The binder covers a largely helical surface of a protein adenylyltransferase, where a hydrophobic patch is bordered by charged side chains and exposed backbone.

Target sequence: MQLKKIKEILKKHENELREKFGIREIMIFGSTVRGEATEKSDVDILAEFEKDISLLDLVKAELYISRLLGIKVDLIPKEDLREELKDRILREAVPI

Starting minibinder, 90 residues: MAEVARIVAGFSKGQKRKLKKLLFPRSAPVDGAYSKLKNSLKDTIVFLEENVGSKEDQQVILDAVLPGFEARANELRAQANNIKAVIRLA

A model of the two together, with the target as the first chain:
């Protein structure tokens, strides 16, 4: 699935994602935005949550988004990014 | 963390680089153990959906195992914060 299509679907459901999971901001990063994604690649999604999120709620959000897009998704809270990679990832990340 | 700072201060630049690489493998945006735990819970939920026909029974099983997952997640989050502090010192 192309980056443009992923952005369209997520943008269309942005209010729903906020209401269900407290997601304030969604960005896409990794191989999908670099044009390097394969059929086996997960789509890396970076999310800012309105409040601390439990592991269960994170997994529920990830499953929901994965099913919405019909592809495997790796949903990562912004606060969980490795410090050493944070600047690089945030620089390449694109908002929906 | 004061003890860690003292020990790491004695490391060469090469030792610091190697330690950082061991603690944070290059290709993963989050801690590997946390990522595995997240995926294990995800796979558990999917397994329950596929193999347990009653949503109520799915929830009973999930409620029984979830405290262990959450406790481990909290441990890993605390450990990751300690590792971040070490990396800042290196």
């Amino acid at each position: 699935m192309q980056l443009k299509k992923i952005k369209e679907i997520l943008k269309k459901h942005e209010n729903e994602l906020r209401e269900k999971f407290g997601i304030r901001e969604i960005m896409i990063f990794g191989s999908t935005v670099r044009g390097e994604a394969t059929e086996k690649s997960d789509v890396d999604i970076l999310a800012e949550f309105e409040k601390d999120i439990s592991l269960l709620d994170l997994v529920k959000a990830e499953l929901y988004i994965s099913r919405l897009l019909g592809i495997k998704v790796d949903l990562i809270p912004k606060e969980d990014l490795r410090e050493e990679l944070k600047d690089r990832i945030l620089r390449e990340a694109v908002p929906i | 963390m004061a003890e860690v700072a003292r020990i790491v201060a004695g490391f060469s630049k090469g030792q610091k680089r190697k330690l950082k690489k061991l603690l944070f493998p290059r290709s993963a945006p989050v801690d590997g153990a946390y990522s595995k735990l997240k995926n294990s819970l995800k796979d558990t939920i999917v397994f329950l959906e596929e193999n347990v026909g009653s949503k109520e029974d799915q929830q009973v099983i999930l409620d029984a195992v979830l405290p262990g997952f959450e406790a481990r997640a909290n441990e890993l989050r605390a450990q990751a914060n300690n590792i971040k502090a070490v990396i800042r010192l290196a």

The patch consists of target Leu55, Leu56, Leu58, Val59 and Leu63, with Glu62, Arg67, Asp74 and the stretch from Asp80 to Glu84 around it. The binder meets this surface with its second and third helices. Every structure here is a prediction, and every outcome is inferred from those predictions rather than measured.

## Mutant 1: positions 30 and 41

Val30 to Gln with Leu41 to Trp is predicted to be damaging. In the starting design, Val30 touches target Asp80, and Leu41 sits among target Leu55, Leu56 and Val59. The mutant cannot be placed reliably on the target. Tryptophan may be too bulky here, but the two substitutions are not separated.

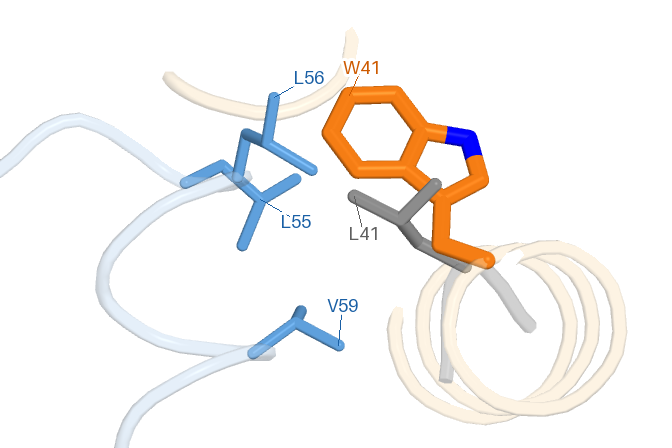
Leu41 to Trp beside target Leu55, Leu56 and Val59, with the old side chain gray, the new one orange and target residues blue. Throughout, dashed lines are the polar contacts of just the one model drawn; only those that persist from model to model count as bonds in the text.

## Mutant 2: positions 20 and 70

Combining Lys20 to Arg with Glu70 to Asn is predicted to be damaging. Position 20 has no lasting target contact either way. Glu70 hydrogen-bonds to the backbone of target Leu55 and Leu56, whereas Asn70 only grazes Leu55, and the binder shifts. The shorter, neutral amide probably cannot replace a carboxylate at the start of this target helix.

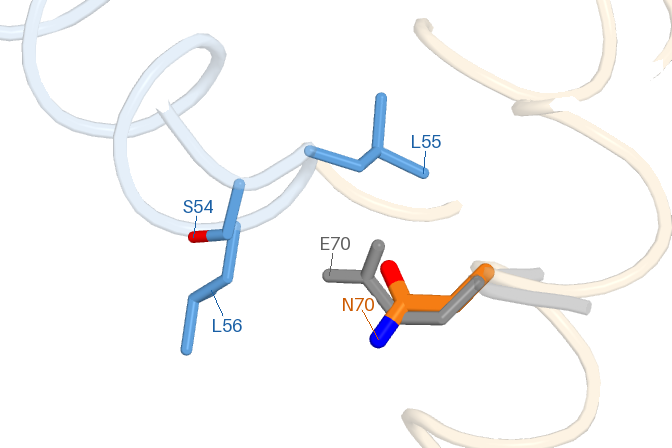
Glu70 to Asn beside target Ser54, Leu55 and Leu56.

## Mutant 3: positions 32 and 66

Gly32 to Glu with Leu66 to Ile is predicted to be advantageous, and this mutant becomes the current lead. Ile66 rests against target Leu56 as leucine did, while position 32 stays out of contact. Binder Val46 now meets target Leu63, and Glu70 meets target Ser54. Either a better fit at 66 or a steadier helix without glycine could be responsible.

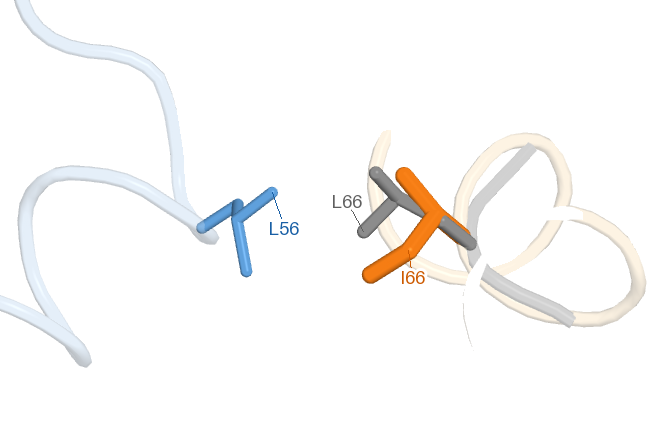
Leu66 to Ile beside target Leu56.

## Mutant 4: positions 27, 29, 46 and 66

Ser27 to Glu, Pro29 to Ala, Val46 to Asn and Ile66 to Phe are together predicted to be tolerated, leaving the current lead unchanged. The binder shifts, and its residues 24, 28 and 29 let go of target Arg82. Asn46 trades packing against target Leu63 for a hydrogen bond to Arg67, and Phe66 reaches target Leu55 as well as Leu56. Gains and losses may cancel.

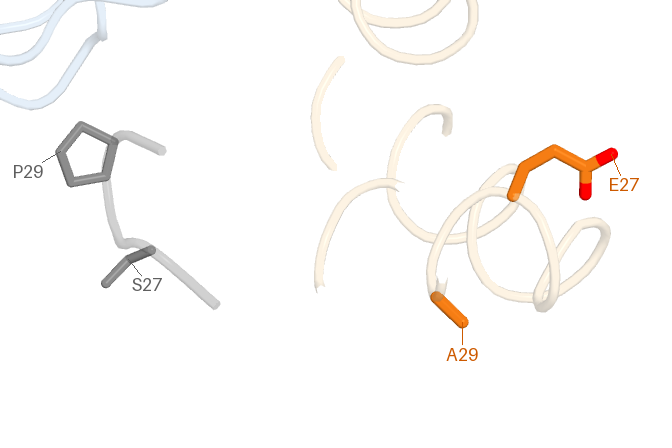
Pro29 to Ala and Ser27 to Glu, with the old binder laid onto the new pose.

## Mutant 5: positions 23, 26, 73 and 88

Leu23 to Phe, Arg26 to Lys, Ala73 to Leu and Arg88 to Pro are predicted to be damaging as a set. Neither Phe23 nor Lys26 holds a target contact, and Leu73 still touches target Leu55, although binder Tyr34 no longer does. Pro88 gives up a salt bridge to target Glu83 and may also disturb the third helix.

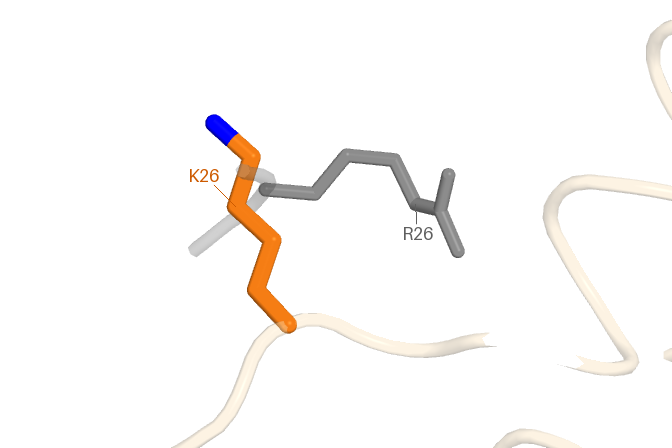
Arg26 to Lys, with the old binder laid onto the new pose.

## Mutant 6: positions 26 and 70

Arg26 to Tyr with Glu70 to Asp is predicted to be severely damaging. Position 26 loses only glancing contact with target Arg82 and Glu84. Asp70 keeps the charge but loses the hydrogen bonds to the backbone of target Leu55 and Leu56. As with asparagine, the side chain is a carbon shorter, which suggests that reach matters.

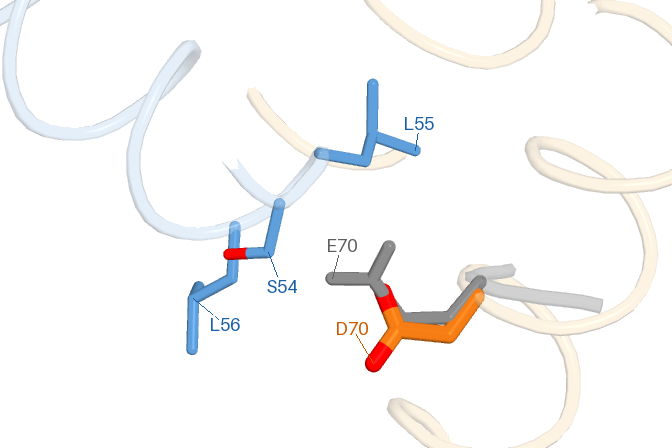
Glu70 to Asp beside target Ser54, Leu55 and Leu56.

## Mutant 7: positions 24, 26, 28 and 46

The combination of Phe24 to Glu, Arg26 to Tyr, Ala28 to Met and Val46 to Asp is predicted to be highly damaging. No dependable complex emerges. In the current lead, Phe24 lies against target Arg82 and Glu84, and Val46 against target Leu63. New carboxylates beside a glutamate and a leucine are plausible liabilities, though neither is tested alone.

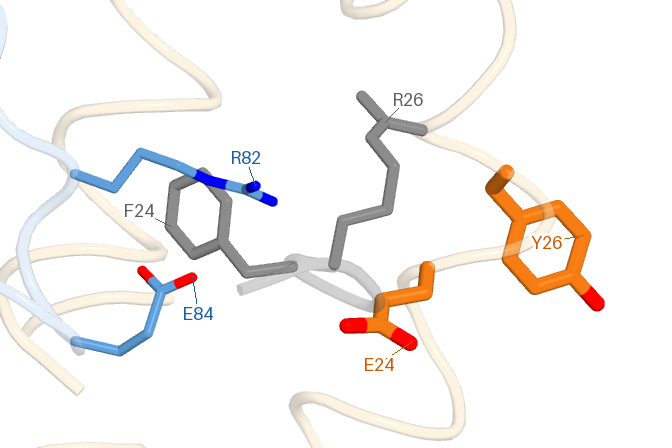
Phe24 to Glu and Arg26 to Tyr near target Arg82 and Glu84, with the mutant laid onto the earlier pose.

## Mutant 8: position 34

Tyr34 to Phe alone is predicted to be advantageous and is carried forward. The ring keeps its contact with target Leu55 and adds Leu58, while binder Arg77 gains a hydrogen bond to the backbone of target Ile53. Without a polar hydroxyl to accommodate, the ring probably settles more closely into the hydrophobic patch.

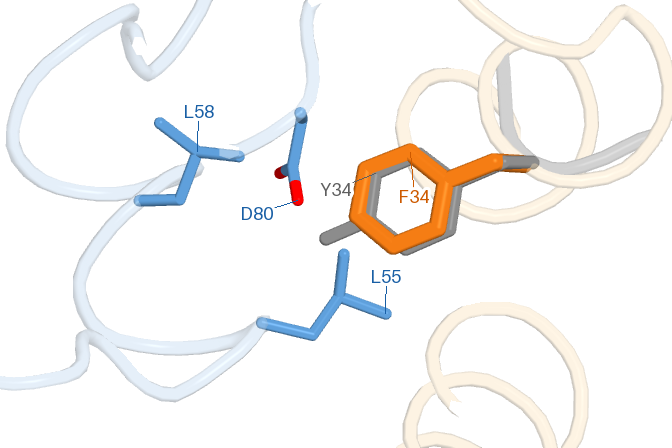
Tyr34 to Phe beside target Leu55, Leu58 and Asp80.

## Mutant 9: positions 38 and 41

Pairing Lys38 to Gln with Leu41 to Phe is predicted to be damaging. Gln38 hydrogen-bonds to target Glu62 and the Leu75 backbone, but cannot form lysine's salt bridges with target Glu62 and Asp74. Phe41 touches the same residues as leucine. The missing charge is the likelier cause, although crowding at 41 remains possible.

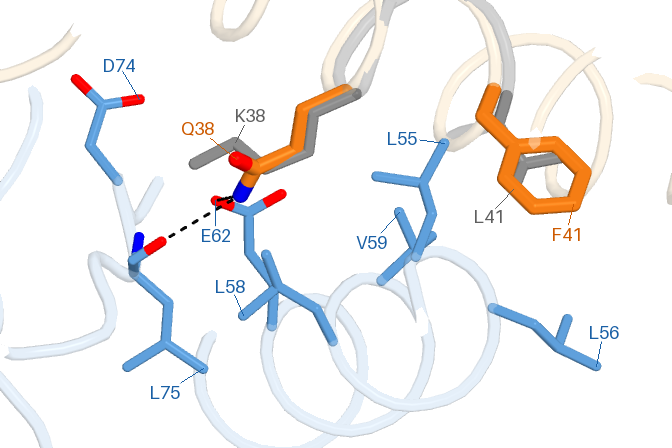
Lys38 to Gln and Leu41 to Phe among target Leu55, Leu56, Leu58, Val59, Glu62, Asp74 and Leu75.

## Mutant 10: positions 25 and 69

Pro25 to Lys with Phe69 to Tyr is predicted to be advantageous, and both join the current lead. Position 25 loses a faint contact with target Arg82, either ring at 69 lies against target Leu55, and binder Phe24 picks up target Glu83. These small differences do not clearly explain the gain.

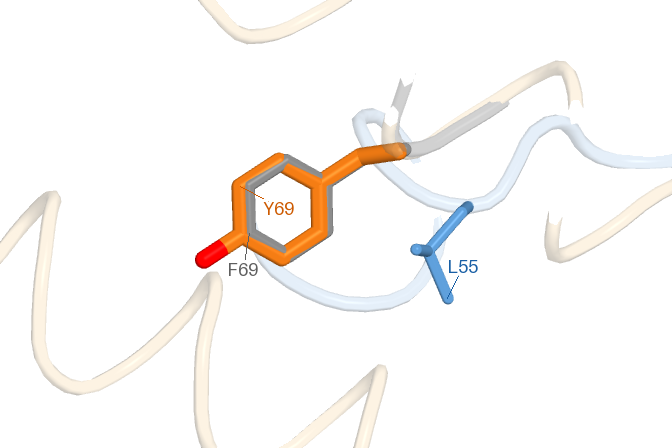
Phe69 to Tyr beside target Leu55.

## Mutant 11: positions 40 and 69

Ser40 to Glu with the reversal Tyr69 to Phe is predicted to be tolerated, and is not adopted. Position 40 remains off the interface, and Phe69 keeps the contact with target Leu55. The hydroxyl at 69 seems to matter little, unless Glu40 offsets its loss.

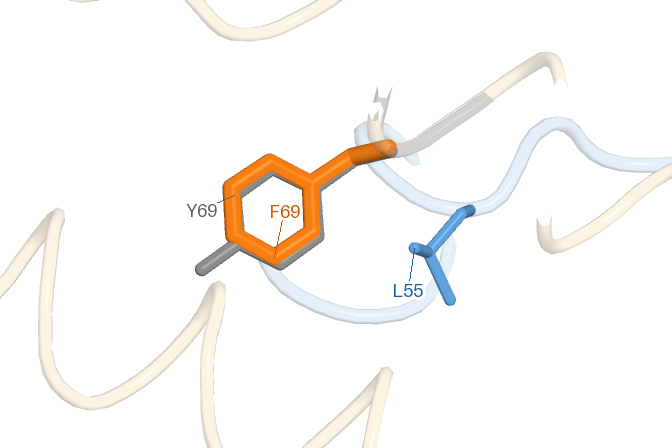
Tyr69 to Phe beside target Leu55.

## Mutant 12: positions 38, 46, 84 and 88

Together, Lys38 to His, Val46 to Gln, Lys84 to Ile and Arg88 to His are predicted to be severely damaging. His38 loses the salt bridges to target Glu62 and Asp74 and the bond to the Leu75 backbone. Ile84 drops hydrogen bonds to the backbone of target Glu79 and Leu81, and His88 replaces a salt bridge to target Glu83 with a hydrogen bond. Gln46 still meets target Leu63. Removing long, positive side chains from this acidic surface probably accounts for much of the cost.

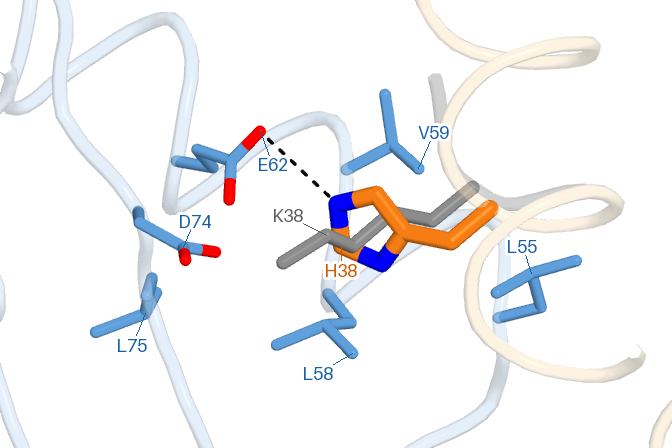
Lys38 to His among target Leu55, Leu58, Val59, Glu62, Asp74 and Leu75.

## Mutant 13: positions 49 and 70

Glu49 to Ile with Glu70 to Lys is predicted to be highly damaging. The binder's placement becomes uncertain, so only the old contacts offer clues. Isoleucine cannot keep the salt bridge to target Arg67, and lysine cannot accept hydrogen bonds from the backbone of target Leu55 and Leu56.

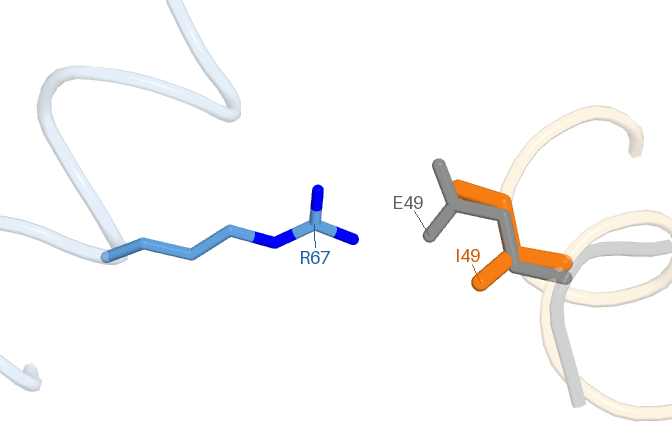
Glu49 to Ile near target Arg67, with the mutant laid onto the earlier pose.

## Mutant 14: positions 24, 66, 70 and 77

A mutant carrying Phe24 to His, Ile66 to Met, Glu70 to Tyr and Arg77 to Lys is predicted to be severely damaging. His24 and Met66 still reach target Glu84 and Leu56, respectively. Tyr70 touches target Leu55 without glutamate's backbone bonds, and Lys77 loses arginine's links to target Ile53 and Asp80. The retained packing apparently cannot make up for these polar anchors.

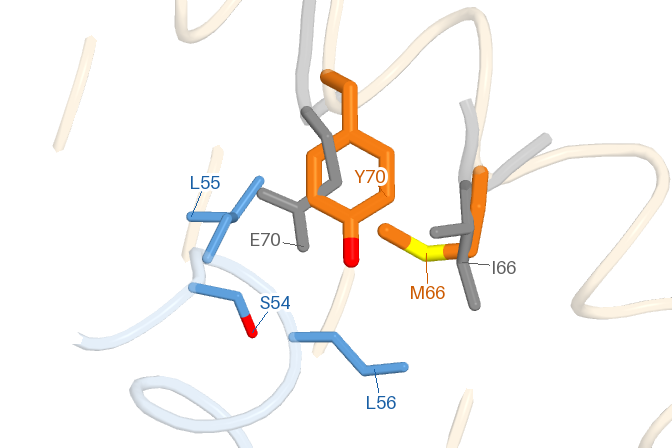
Glu70 to Tyr and Ile66 to Met beside target Ser54, Leu55 and Leu56.

## Mutant 15: positions 31 and 73

Asp31 to Arg with Ala73 to Arg is predicted to be strongly damaging. Arg31 brings a positive charge close to target Arg82. Arg73 adds bonds to target Asp80 and the Ile53 backbone, but binder Arg77 and Lys84 lose their bonds to the backbone of target Ile53 and Glu79, respectively. Repulsion and displaced neighbours may outweigh the new contacts.

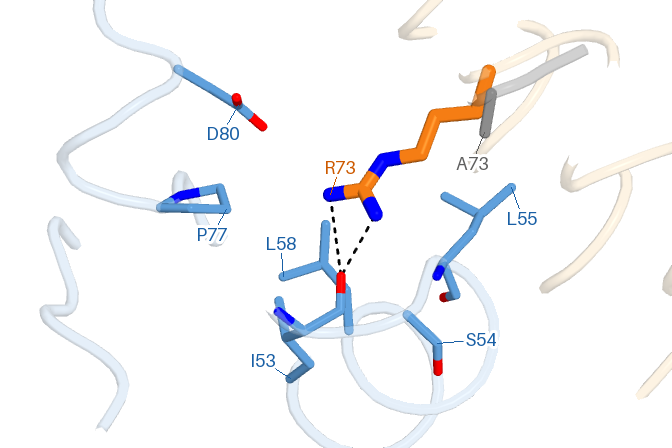
Ala73 to Arg among target Ile53, Ser54, Leu55, Leu58, Pro77 and Asp80.

## Mutant 16: positions 73 and 77

Joining Ala73 to Ser with Arg77 to Pro is predicted to be highly damaging. The mutant has no trustworthy position on the target. Serine adds polarity where alanine meets target Leu55, while proline removes the side chain that engages target Ile53 and Asp80 and could kink the third helix.

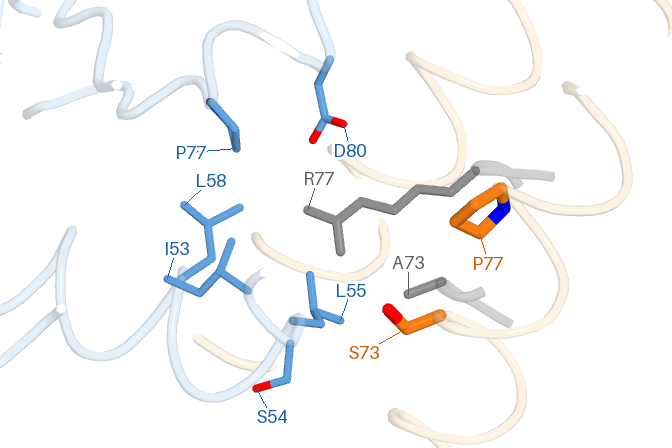
Arg77 to Pro and Ala73 to Ser near target Ile53, Leu55 and Asp80, with the mutant laid onto the earlier pose.

## Mutant 17: position 40

Ser40 to Glu by itself is predicted to be tolerated, and the current lead stands. Neither side chain makes a persistent target contact. This suggests that Glu40 masks nothing in mutant 11, and that phenylalanine and tyrosine serve about equally at 69.

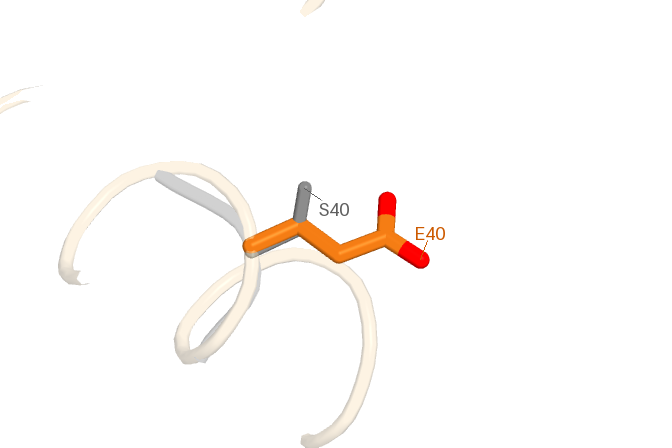
Ser40 to Glu, with no target residue near enough to be drawn.

## Mutant 18: positions 29, 31, 60 and 72

Pro29 to Lys, Asp31 to Ser, Val60 to Ile and Arg72 to Glu are jointly predicted to be advantageous, and all are kept. Ser31 touches target Arg82 as aspartate did. The other positions lack steady target contacts in both the current lead and the mutant, and binder Phe24 loses target Glu83. The contacts do not explain the gain, which may arise within the binder's own fold.

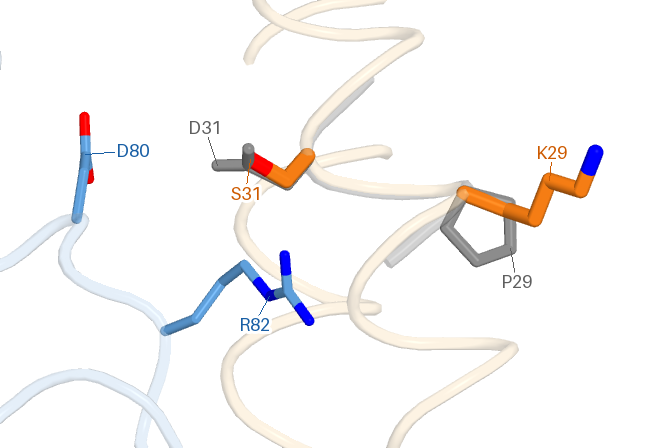
Asp31 to Ser and Pro29 to Lys near target Asp80 and Arg82.

## The resulting design

Mutant 18 is the best design overall and is predicted to be far better than the start. It carries Pro25 to Lys, Pro29 to Lys, Asp31 to Ser, Gly32 to Glu, Tyr34 to Phe, Val60 to Ile, Leu66 to Ile, Phe69 to Tyr and Arg72 to Glu, and its interface is modelled with confidence.

Final sequence: MAEVARIVAGFSKGQKRKLKKLLFKRSAKVSEAFSKLKNSLKDTIVFLEENVGSKEDQQIILDAVIPGYEAEANELRAQANNIKAVIRLA

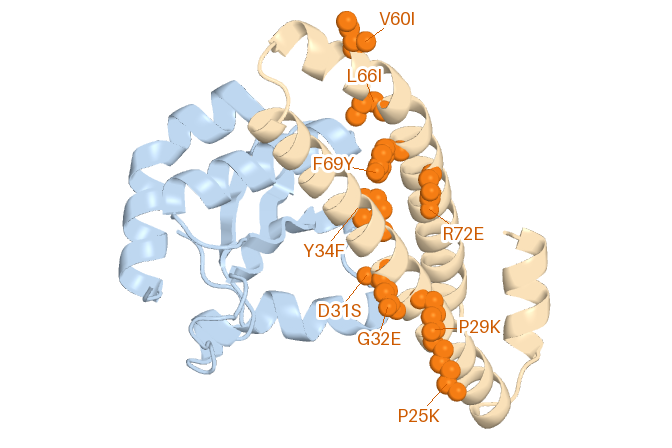
The final complex, with the target pale blue, the binder pale orange and side chains that differ from the start as orange spheres.

## What this target wants

The predictions favor a hydrophobic core over target Leu55, Leu56, Leu58, Val59 and Leu63, supplied by binder Phe34, Leu37, Leu41, Ile45, Val46, Ile66, Ala73 and an aromatic ring at 69. Phenylalanine at 34 is the only gain traced to a single substitution.

Around that core they favor long, charged side chains. Binder Glu70 reaches the backbone of target Leu55 and Leu56, and Lys38 bridges target Glu62 and Asp74. Every mutant replacing either fares worse, though always alongside other substitutions. Binder Lys42, Arg77, Lys84 and Arg88 complement the target's acidic rim and exposed backbone, while Glu49 pairs with target Arg67.

With the same caution about combined substitutions, the predictions argue against shortening Glu70, neutralizing Lys38, enlarging positions 41 or 73, placing a positive charge at 31 beside target Arg82, or putting proline in the third helix. They favor modest refinements that leave the polar anchors in place.